Client: The target is a halobacterial output domain-containing protein from Halogranum: MNDEQANGRQSESLAPADRADAATATTVVLSYAPATERVATALSAESYRTYLCRTRRGPVAVGDEFEEFVSCGCGTTRDITLRVEDTVDGAVVTNETRFVFEPRDERGG

The starting nanobody, numbered sequentially, is: QVQLQESGGGLVQAGGSLRLSCAASERSSGAFTMGWFRQAPGREREFLAQISYTGRSTYYAESVKDRTTISRDNAKNTVYLEMNNLNADDTGIYFCAASPVYFGPREELVNYWGQGTQVTVSS

Structure prediction before any mutation:
Amino acid sequence: MNDEQANGRQSESLAPADRADAATATTVVLSYAPATERVATALSAESYRTYLCRTRRGPVAVGDEFEEFVSCGCGTTRDITLRVEDTVDGAVVTNETRFVFEPRDERGG
Amino acid sequence: QVQLQESGGGLVQAGGSLRLSCAASERSSGAFTMGWFRQAPGREREFLAQISYTGRSTYYAESVKDRTTISRDNAKNTVYLEMNNLNADDTGIYFCAASPVYFGPREELVNYWGQGTQVTVSS
């Protein structure tokens, strides 16, 4: 509804209505790099998965990549890259979407 | 809410093989990293193997990797464990496990467990 307020500006932000027609992803499978145990442990936190639902809400596609950070403790962070490997039942991230993480061992490539 | 159903347990002869199956109740339920643990009588539960949703990442406990294969069929929401050359030390309850993350031997990262299926190796 409110998505049509833009008046000939810059192109597009896409209208939210188009995305509202897409089905909710019940699960999004993400691969992560670098594939270390510290990163895996950080990604296991419920707070991190909640953070992704809030910050990455909206449509996603297989092959999309996000630059992210994880906390490594002691006030430090580690840069990581997440990549969408699959979506289940739909392609829109909502607060109900679950994230599943798998290591990307050929990260070096 | 995820339900895991193991099958394929029972009595097996020493030197033989087993093939266990674990079916997730729904497709979205089976989108996890899945794996297997076992618990012998009087021992702590031990990790055997895991496989990522895409099947691209597998990991095996060192003690069984030379005779164990984990695989999955996502069309059936099912993960399989094959183990060859069984002996009496392989007797125990085998549990299916699922998690949104790679868990390895770390049981605290497992979110869902099956009920377990008994495997008994006779000599």

Consultant: All structures and binding changes here come from prediction, not measurement.

Client: Does changing the binder's arginine 27 to glycine tighten binding?

Consultant: Arg27, in CDR1, has no stable contact with the target. Predicted binding is essentially unchanged. The variant's pose is uncertain, but the long side chain seems dispensable.

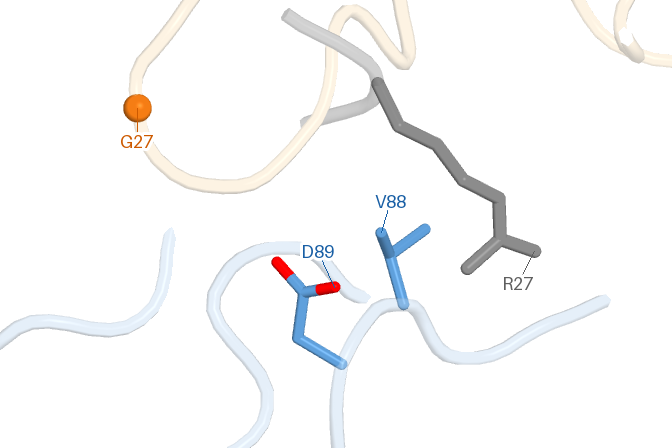
Arginine 27 to glycine near target Val88 and Asp89, with the old side chain gray, the new residue orange and target residues blue. These views use one predicted model apiece and draw its polar contacts as dashes; the text goes by what most predictions agree on, which may be fewer bonds.

Client: Would phenylalanine 32 to tryptophan make any difference?

Consultant: Phe32, also in CDR1, rests against target Arg98. Essentially no difference is predicted. Without a reliable pose, the larger ring's contacts are unknown.

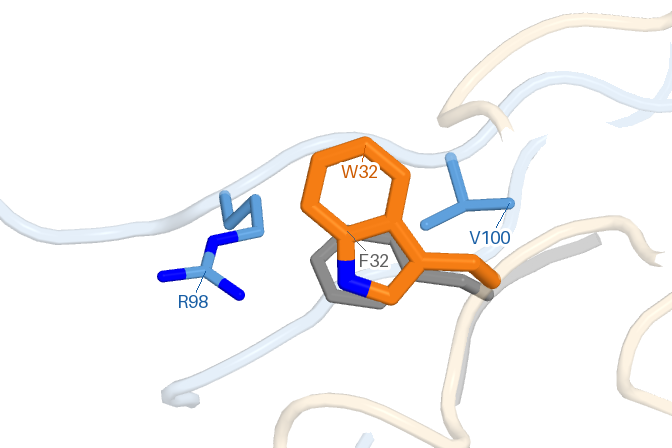
Phenylalanine 32 to tryptophan, with target Arg98 and Val100.

Client: What is the expected outcome of proline 100 to valine?

Consultant: This CDR3 proline touches the target's own Val100 and forms a backbone-to-backbone hydrogen bond with target Phe101. Predicted binding improves greatly, and this becomes the working design. Valine keeps both contacts and adds packing against target Arg98. Its branched side chain favors an extended backbone and probably fits this target strand better.

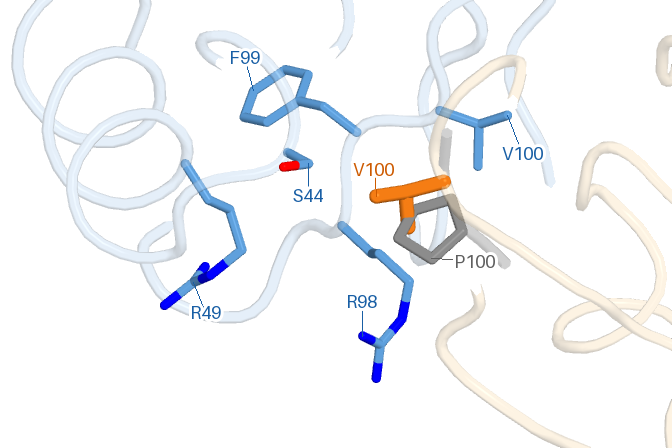
Proline 100 to valine, with target Arg98, Phe99 and Val100.

Client: Does serine 28 to tyrosine make the binder stick better?

Consultant: Ser28, in CDR1, has a backbone hydrogen bond to target Thr27. The substitution makes predicted binding much worse. Tyrosine only grazes target Arg98. Binder Val100 gains contact with target Ser44, but Tyr53, Thr54 and Arg106 lose contacts with target Asp86, Glu102 and Thr41, respectively. The bulky ring may shift the whole binder.

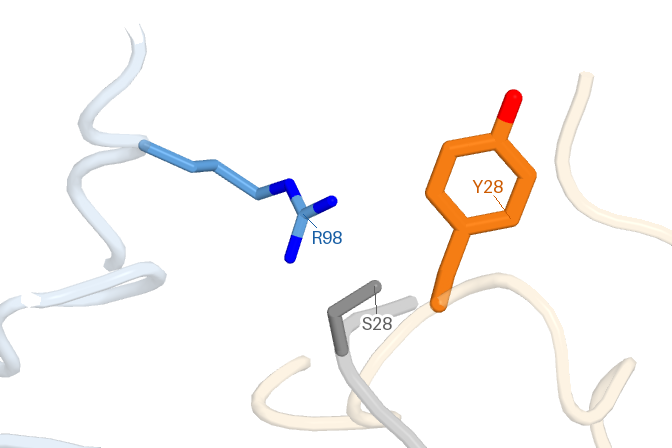
Serine 28 to tyrosine, with target Arg98.

Client: Is the valine 100 to alanine variant a stronger binder?

Consultant: The binder's valine sits against target Arg98 and Val100. With alanine, it is predicted to be a far weaker binder. The backbone bond and the contact with target Val100 survive, but the Arg98 packing goes, suggesting that valine's extra carbons matter.

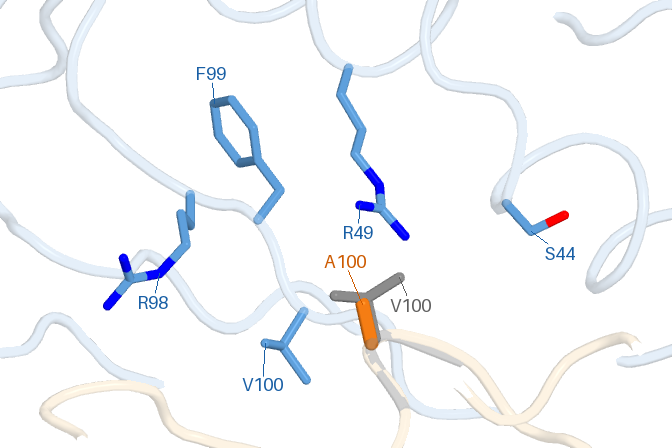
Valine 100 to alanine, with target Arg98, Phe99 and Val100.

Client: Does the arginine 106 to leucine variant bind more tightly?

Consultant: Arg106, in CDR3, hydrogen-bonds to Thr41 on a target helix. Predicted binding is much weaker. Leucine's side chain cannot make that bond, a plausible cause, though the variant's pose is uncertain.

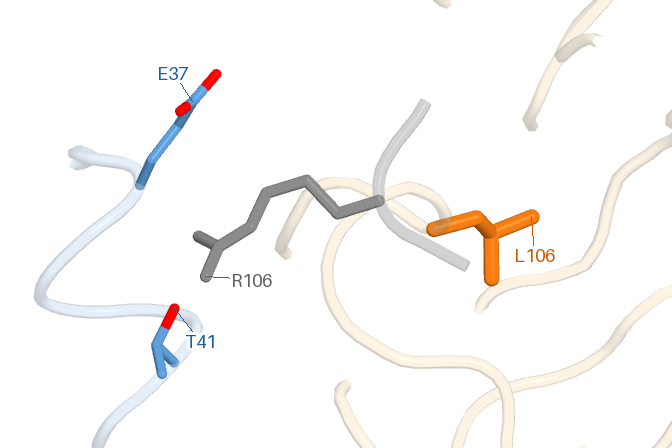
Arginine 106 to leucine, with target Glu37 and Thr41.

Client: Would tyrosine 53 to methionine change binding?

Consultant: Tyr53, in CDR2, lies against target Val29 and Asp86. The variant is expected to bind more weakly. Methionine retains only Val29, while binder Ser52 and Thr54 lose hydrogen bonds to target Glu102. The rigid ring may help position its neighbors.

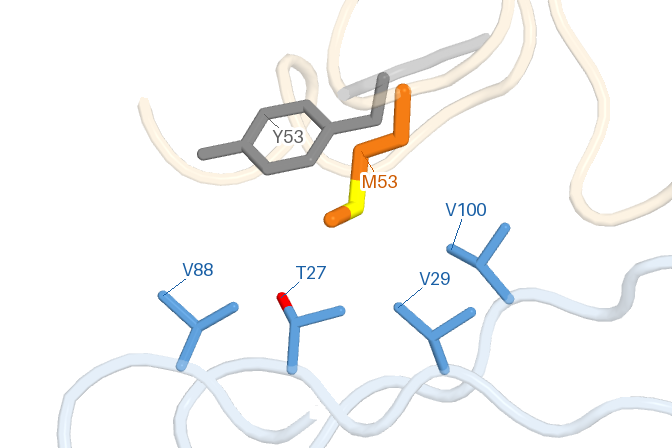
Tyrosine 53 to methionine, with target Thr27, Val29 and Val88.

Client: What should I expect from serine 52 to threonine?

Consultant: Ser52 touches and hydrogen-bonds to target Glu102. Binding probably improves, so threonine joins valine 100 in the working design. It keeps the packing but loses that bond, while binder Tyr53 gains a hydrogen bond to target Asp86 and a backbone one to Glu102. The added methyl may settle CDR2 into a better position.

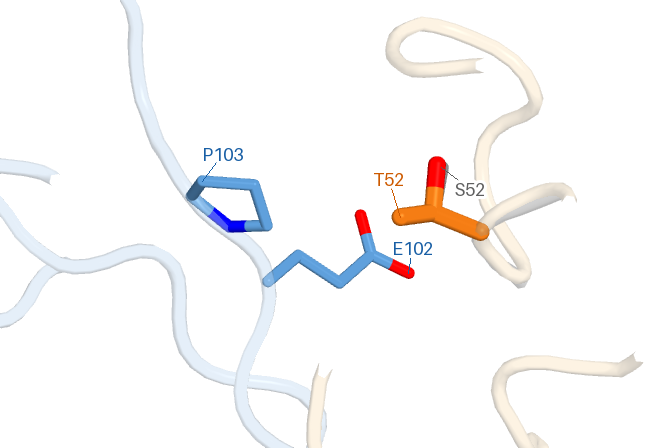
Serine 52 to threonine, with target Glu102 and Pro103.

Client: Does serine 57 to arginine help the binder stick?

Consultant: Ser57, in CDR2, just brushes target Pro103. Predicted binding stays roughly where it was. Arginine makes fuller contact with Pro103, apparently to little benefit.

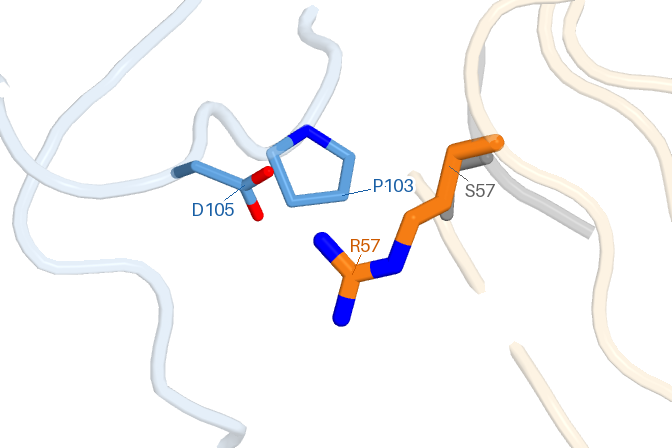
Serine 57 to arginine, with target Pro103 and Asp105.

Client: Is the binder stronger with alanine 31 to histidine?

Consultant: Ala31, in CDR1, nestles against target Thr27. The variant is a weaker binder in the predictions. Histidine touches target Val88 instead, perhaps because its ring cannot fit where the methyl sits.

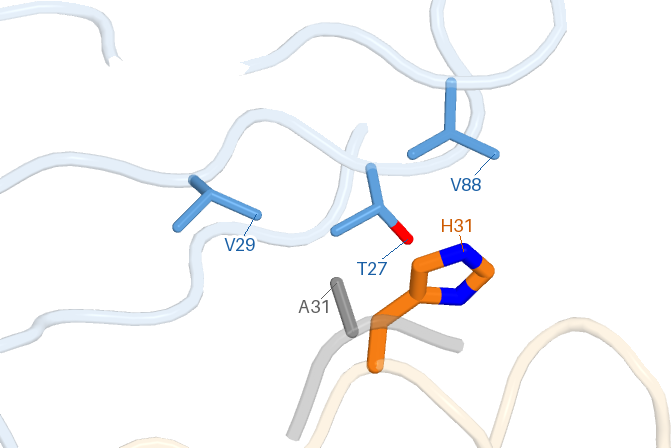
Alanine 31 to histidine, with target Thr27, Val29 and Val88.

Client: Does valine 100 to aspartate give tighter binding?

Consultant: The binder's valine supplies nonpolar contact with target Arg98 and Val100. Computed binding is weaker. Aspartate keeps the backbone bond and forms salt bridges with target Arg49 and Arg98, but loses contact with target Val100. The charge pairs probably cannot repay the lost packing and the cost of shedding water.

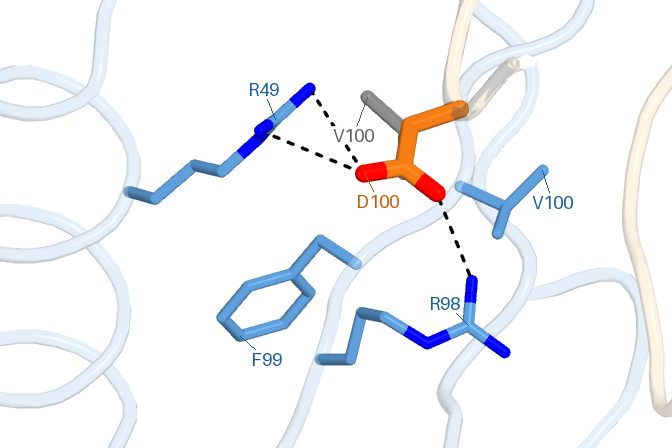
Valine 100 to aspartate, with target Arg49, Arg98 and Val100.

Client: Would the binder behave differently with phenylalanine 32 to leucine?

Consultant: Phe32 still leans on target Arg98. Predicted binding hardly differs. Leucine only skims target Arg98 and Val100, while binder Arg27 picks up contact with target Val88. With tryptophan also tolerated, this position seems undemanding.

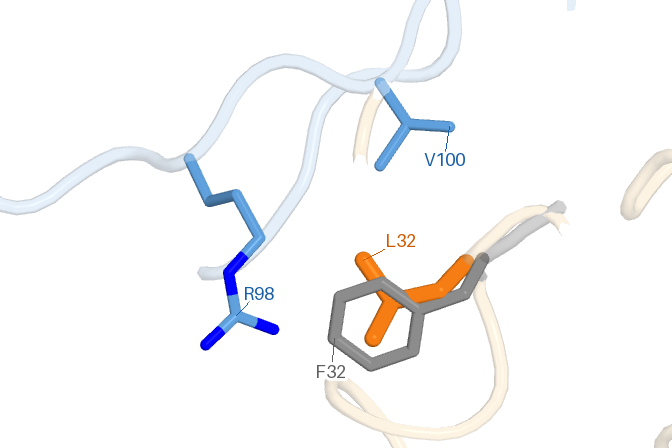
Phenylalanine 32 to leucine, with target Arg98 and Val100.

Client: What is the likely outcome of tyrosine 102 to proline?

Consultant: Tyr102, in CDR3, contacts target Pro103. Improved binding is expected, and proline enters the working design. It touches both target Pro103 and Tyr32, although binder Tyr53 loses its hydrogen bond to target Asp86. The compact ring may fit between those residues while stiffening the loop.

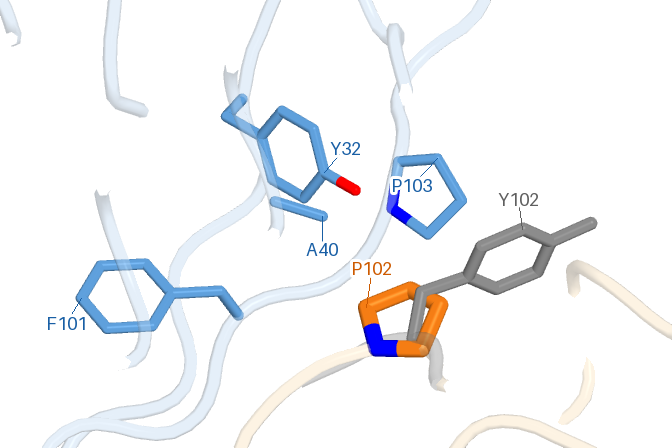
Tyrosine 102 to proline, with target Tyr32 and Pro103.

Client: Does leucine 109 to glutamine improve the binder's hold?

Consultant: Leu109, in CDR3, sits against target Thr41. Predicted binding gets worse. Glutamine hydrogen-bonds to Thr41, but binder Arg106 loses its own bond there. That exchange seems unfavorable, despite a new salt bridge between binder Arg27 and target Asp89.

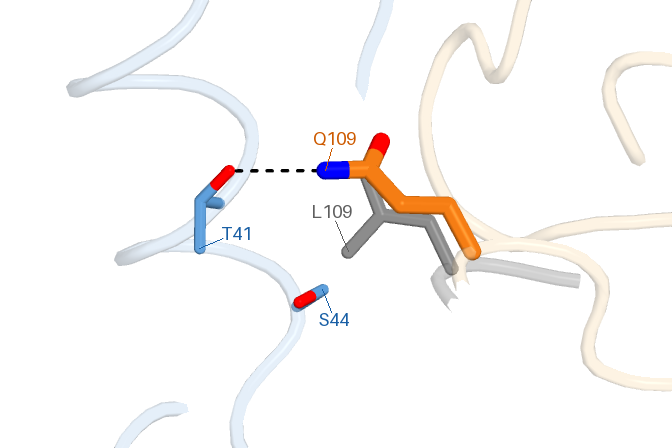
Leucine 109 to glutamine, with target Thr41 and Ser44.

Client: Is the serine 57 to asparagine variant stronger?

Consultant: Ser57 makes only glancing contact with target Pro103. The variant is predicted to bind about as well. Like arginine, asparagine lies more fully against Pro103, so extra contact here seems to count for little.

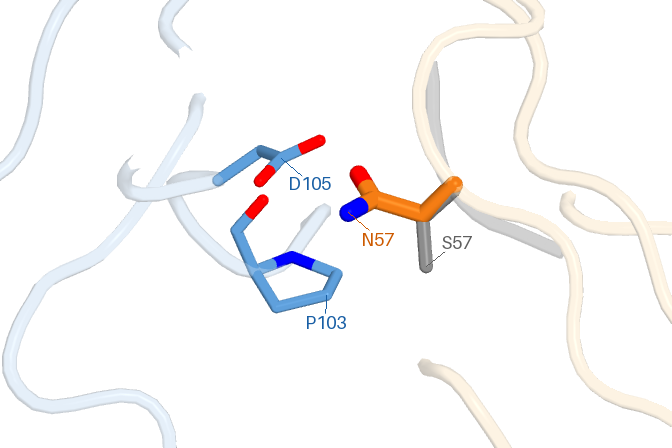
Serine 57 to asparagine, with target Pro103 and Asp105.

Client: Does arginine 56 to proline bind more tightly than the working design?

Consultant: Arg56, in CDR2, forms a salt bridge with target Glu85. Predicted binding is essentially unchanged. Proline makes no lasting target contact, so the bridge may be worth little, as is common for solvent-exposed charge pairs.

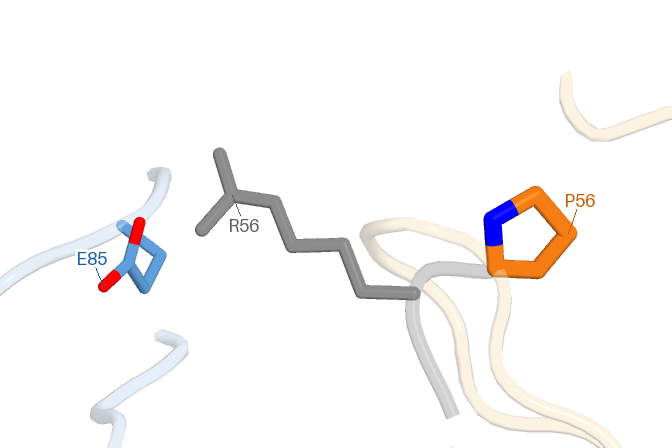
Arginine 56 to proline, with target Glu85.

Client: Would leucine 109 to threonine alter binding?

Consultant: Leu109 provides nonpolar packing on target Thr41. The variant is modelled as binding more weakly. Threonine scarcely reaches target Thr41 and Ser44, and binder Arg106 again loses its hydrogen bond. Both polar replacements suggest that leucine helps hold this part of CDR3 in place.

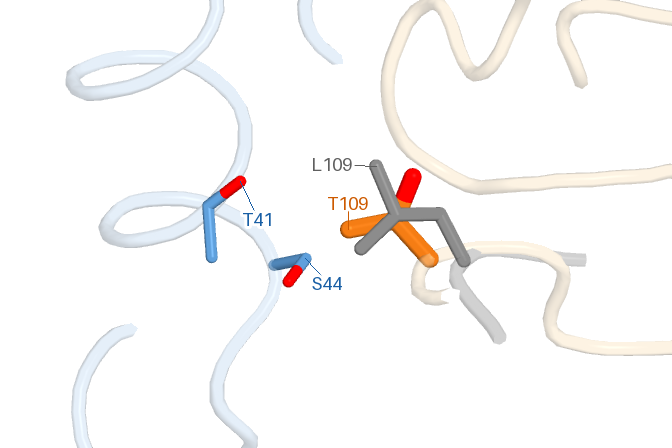
Leucine 109 to threonine, with target Thr41 and Ser44.

Client: What is expected of tyrosine 53 to arginine?

Consultant: Tyr53 now touches target Val29, and its backbone hydrogen-bonds to target Glu102. Predicted binding is greatly diminished. Arginine keeps Val29 and forms a salt bridge with Glu102, and binder Phe32 gains contact with target Val100. However, binder Thr52 loses its packing on Glu102, and Thr54 loses both hydrogen bonds to it. As with methionine, replacing the ring appears to disrupt that network.

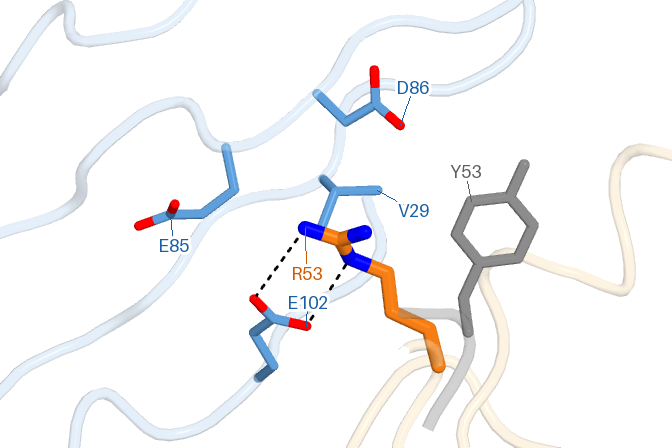
Tyrosine 53 to arginine, with target Val29, Asp86 and Glu102.

Client: Which design comes out best overall?

Consultant: The one combining proline 100 to valine, serine 52 to threonine and tyrosine 102 to proline. Its predicted binding is far better than the starting design's, and its interface is modelled with confidence: QVQLQESGGGLVQAGGSLRLSCAASERSSGAFTMGWFRQAPGREREFLAQITYTGRSTYYAESVKDRTTISRDNAKNTVYLEMNNLNADDTGIYFCAASVVPFGPREELVNYWGQGTQVTVSS

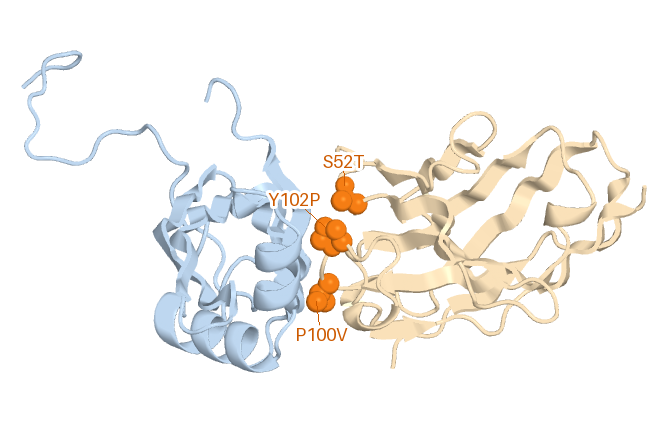
The final complex, with the target pale blue, the binder pale orange and the substituted side chains as orange spheres.

Client: So what does this target want from a binder?

Consultant: The predictions favor nonpolar packing from CDR3. Branched valine at binder position 100 covers target Arg98 and Val100 while its backbone bonds to Phe101, and compact proline at 102 meets target Tyr32 and Pro103. Between them, binder Val101 contacts target Ala40, Leu43, Ser44 and Phe101, though no variant tests it. Target Thr41 is best served by a hydrogen bond from Arg106 and packing from Leu109.

In CDR2, they favor threonine at 52, the tyrosine ring at 53 against target Val29, and preserving Thr54's hydrogen bonds to target Glu102. Binder positions 27, 32, 56 and 57 tolerate the substitutions tried, without predicted gain.

They disfavor bulky rings at 28 and 31, alanine or aspartate at 100, leucine at 106, polar residues at 109, and flexible chains at 53. A new salt bridge or hydrogen bond is not predicted to pay here when it costs good packing or a neighbor's bonds.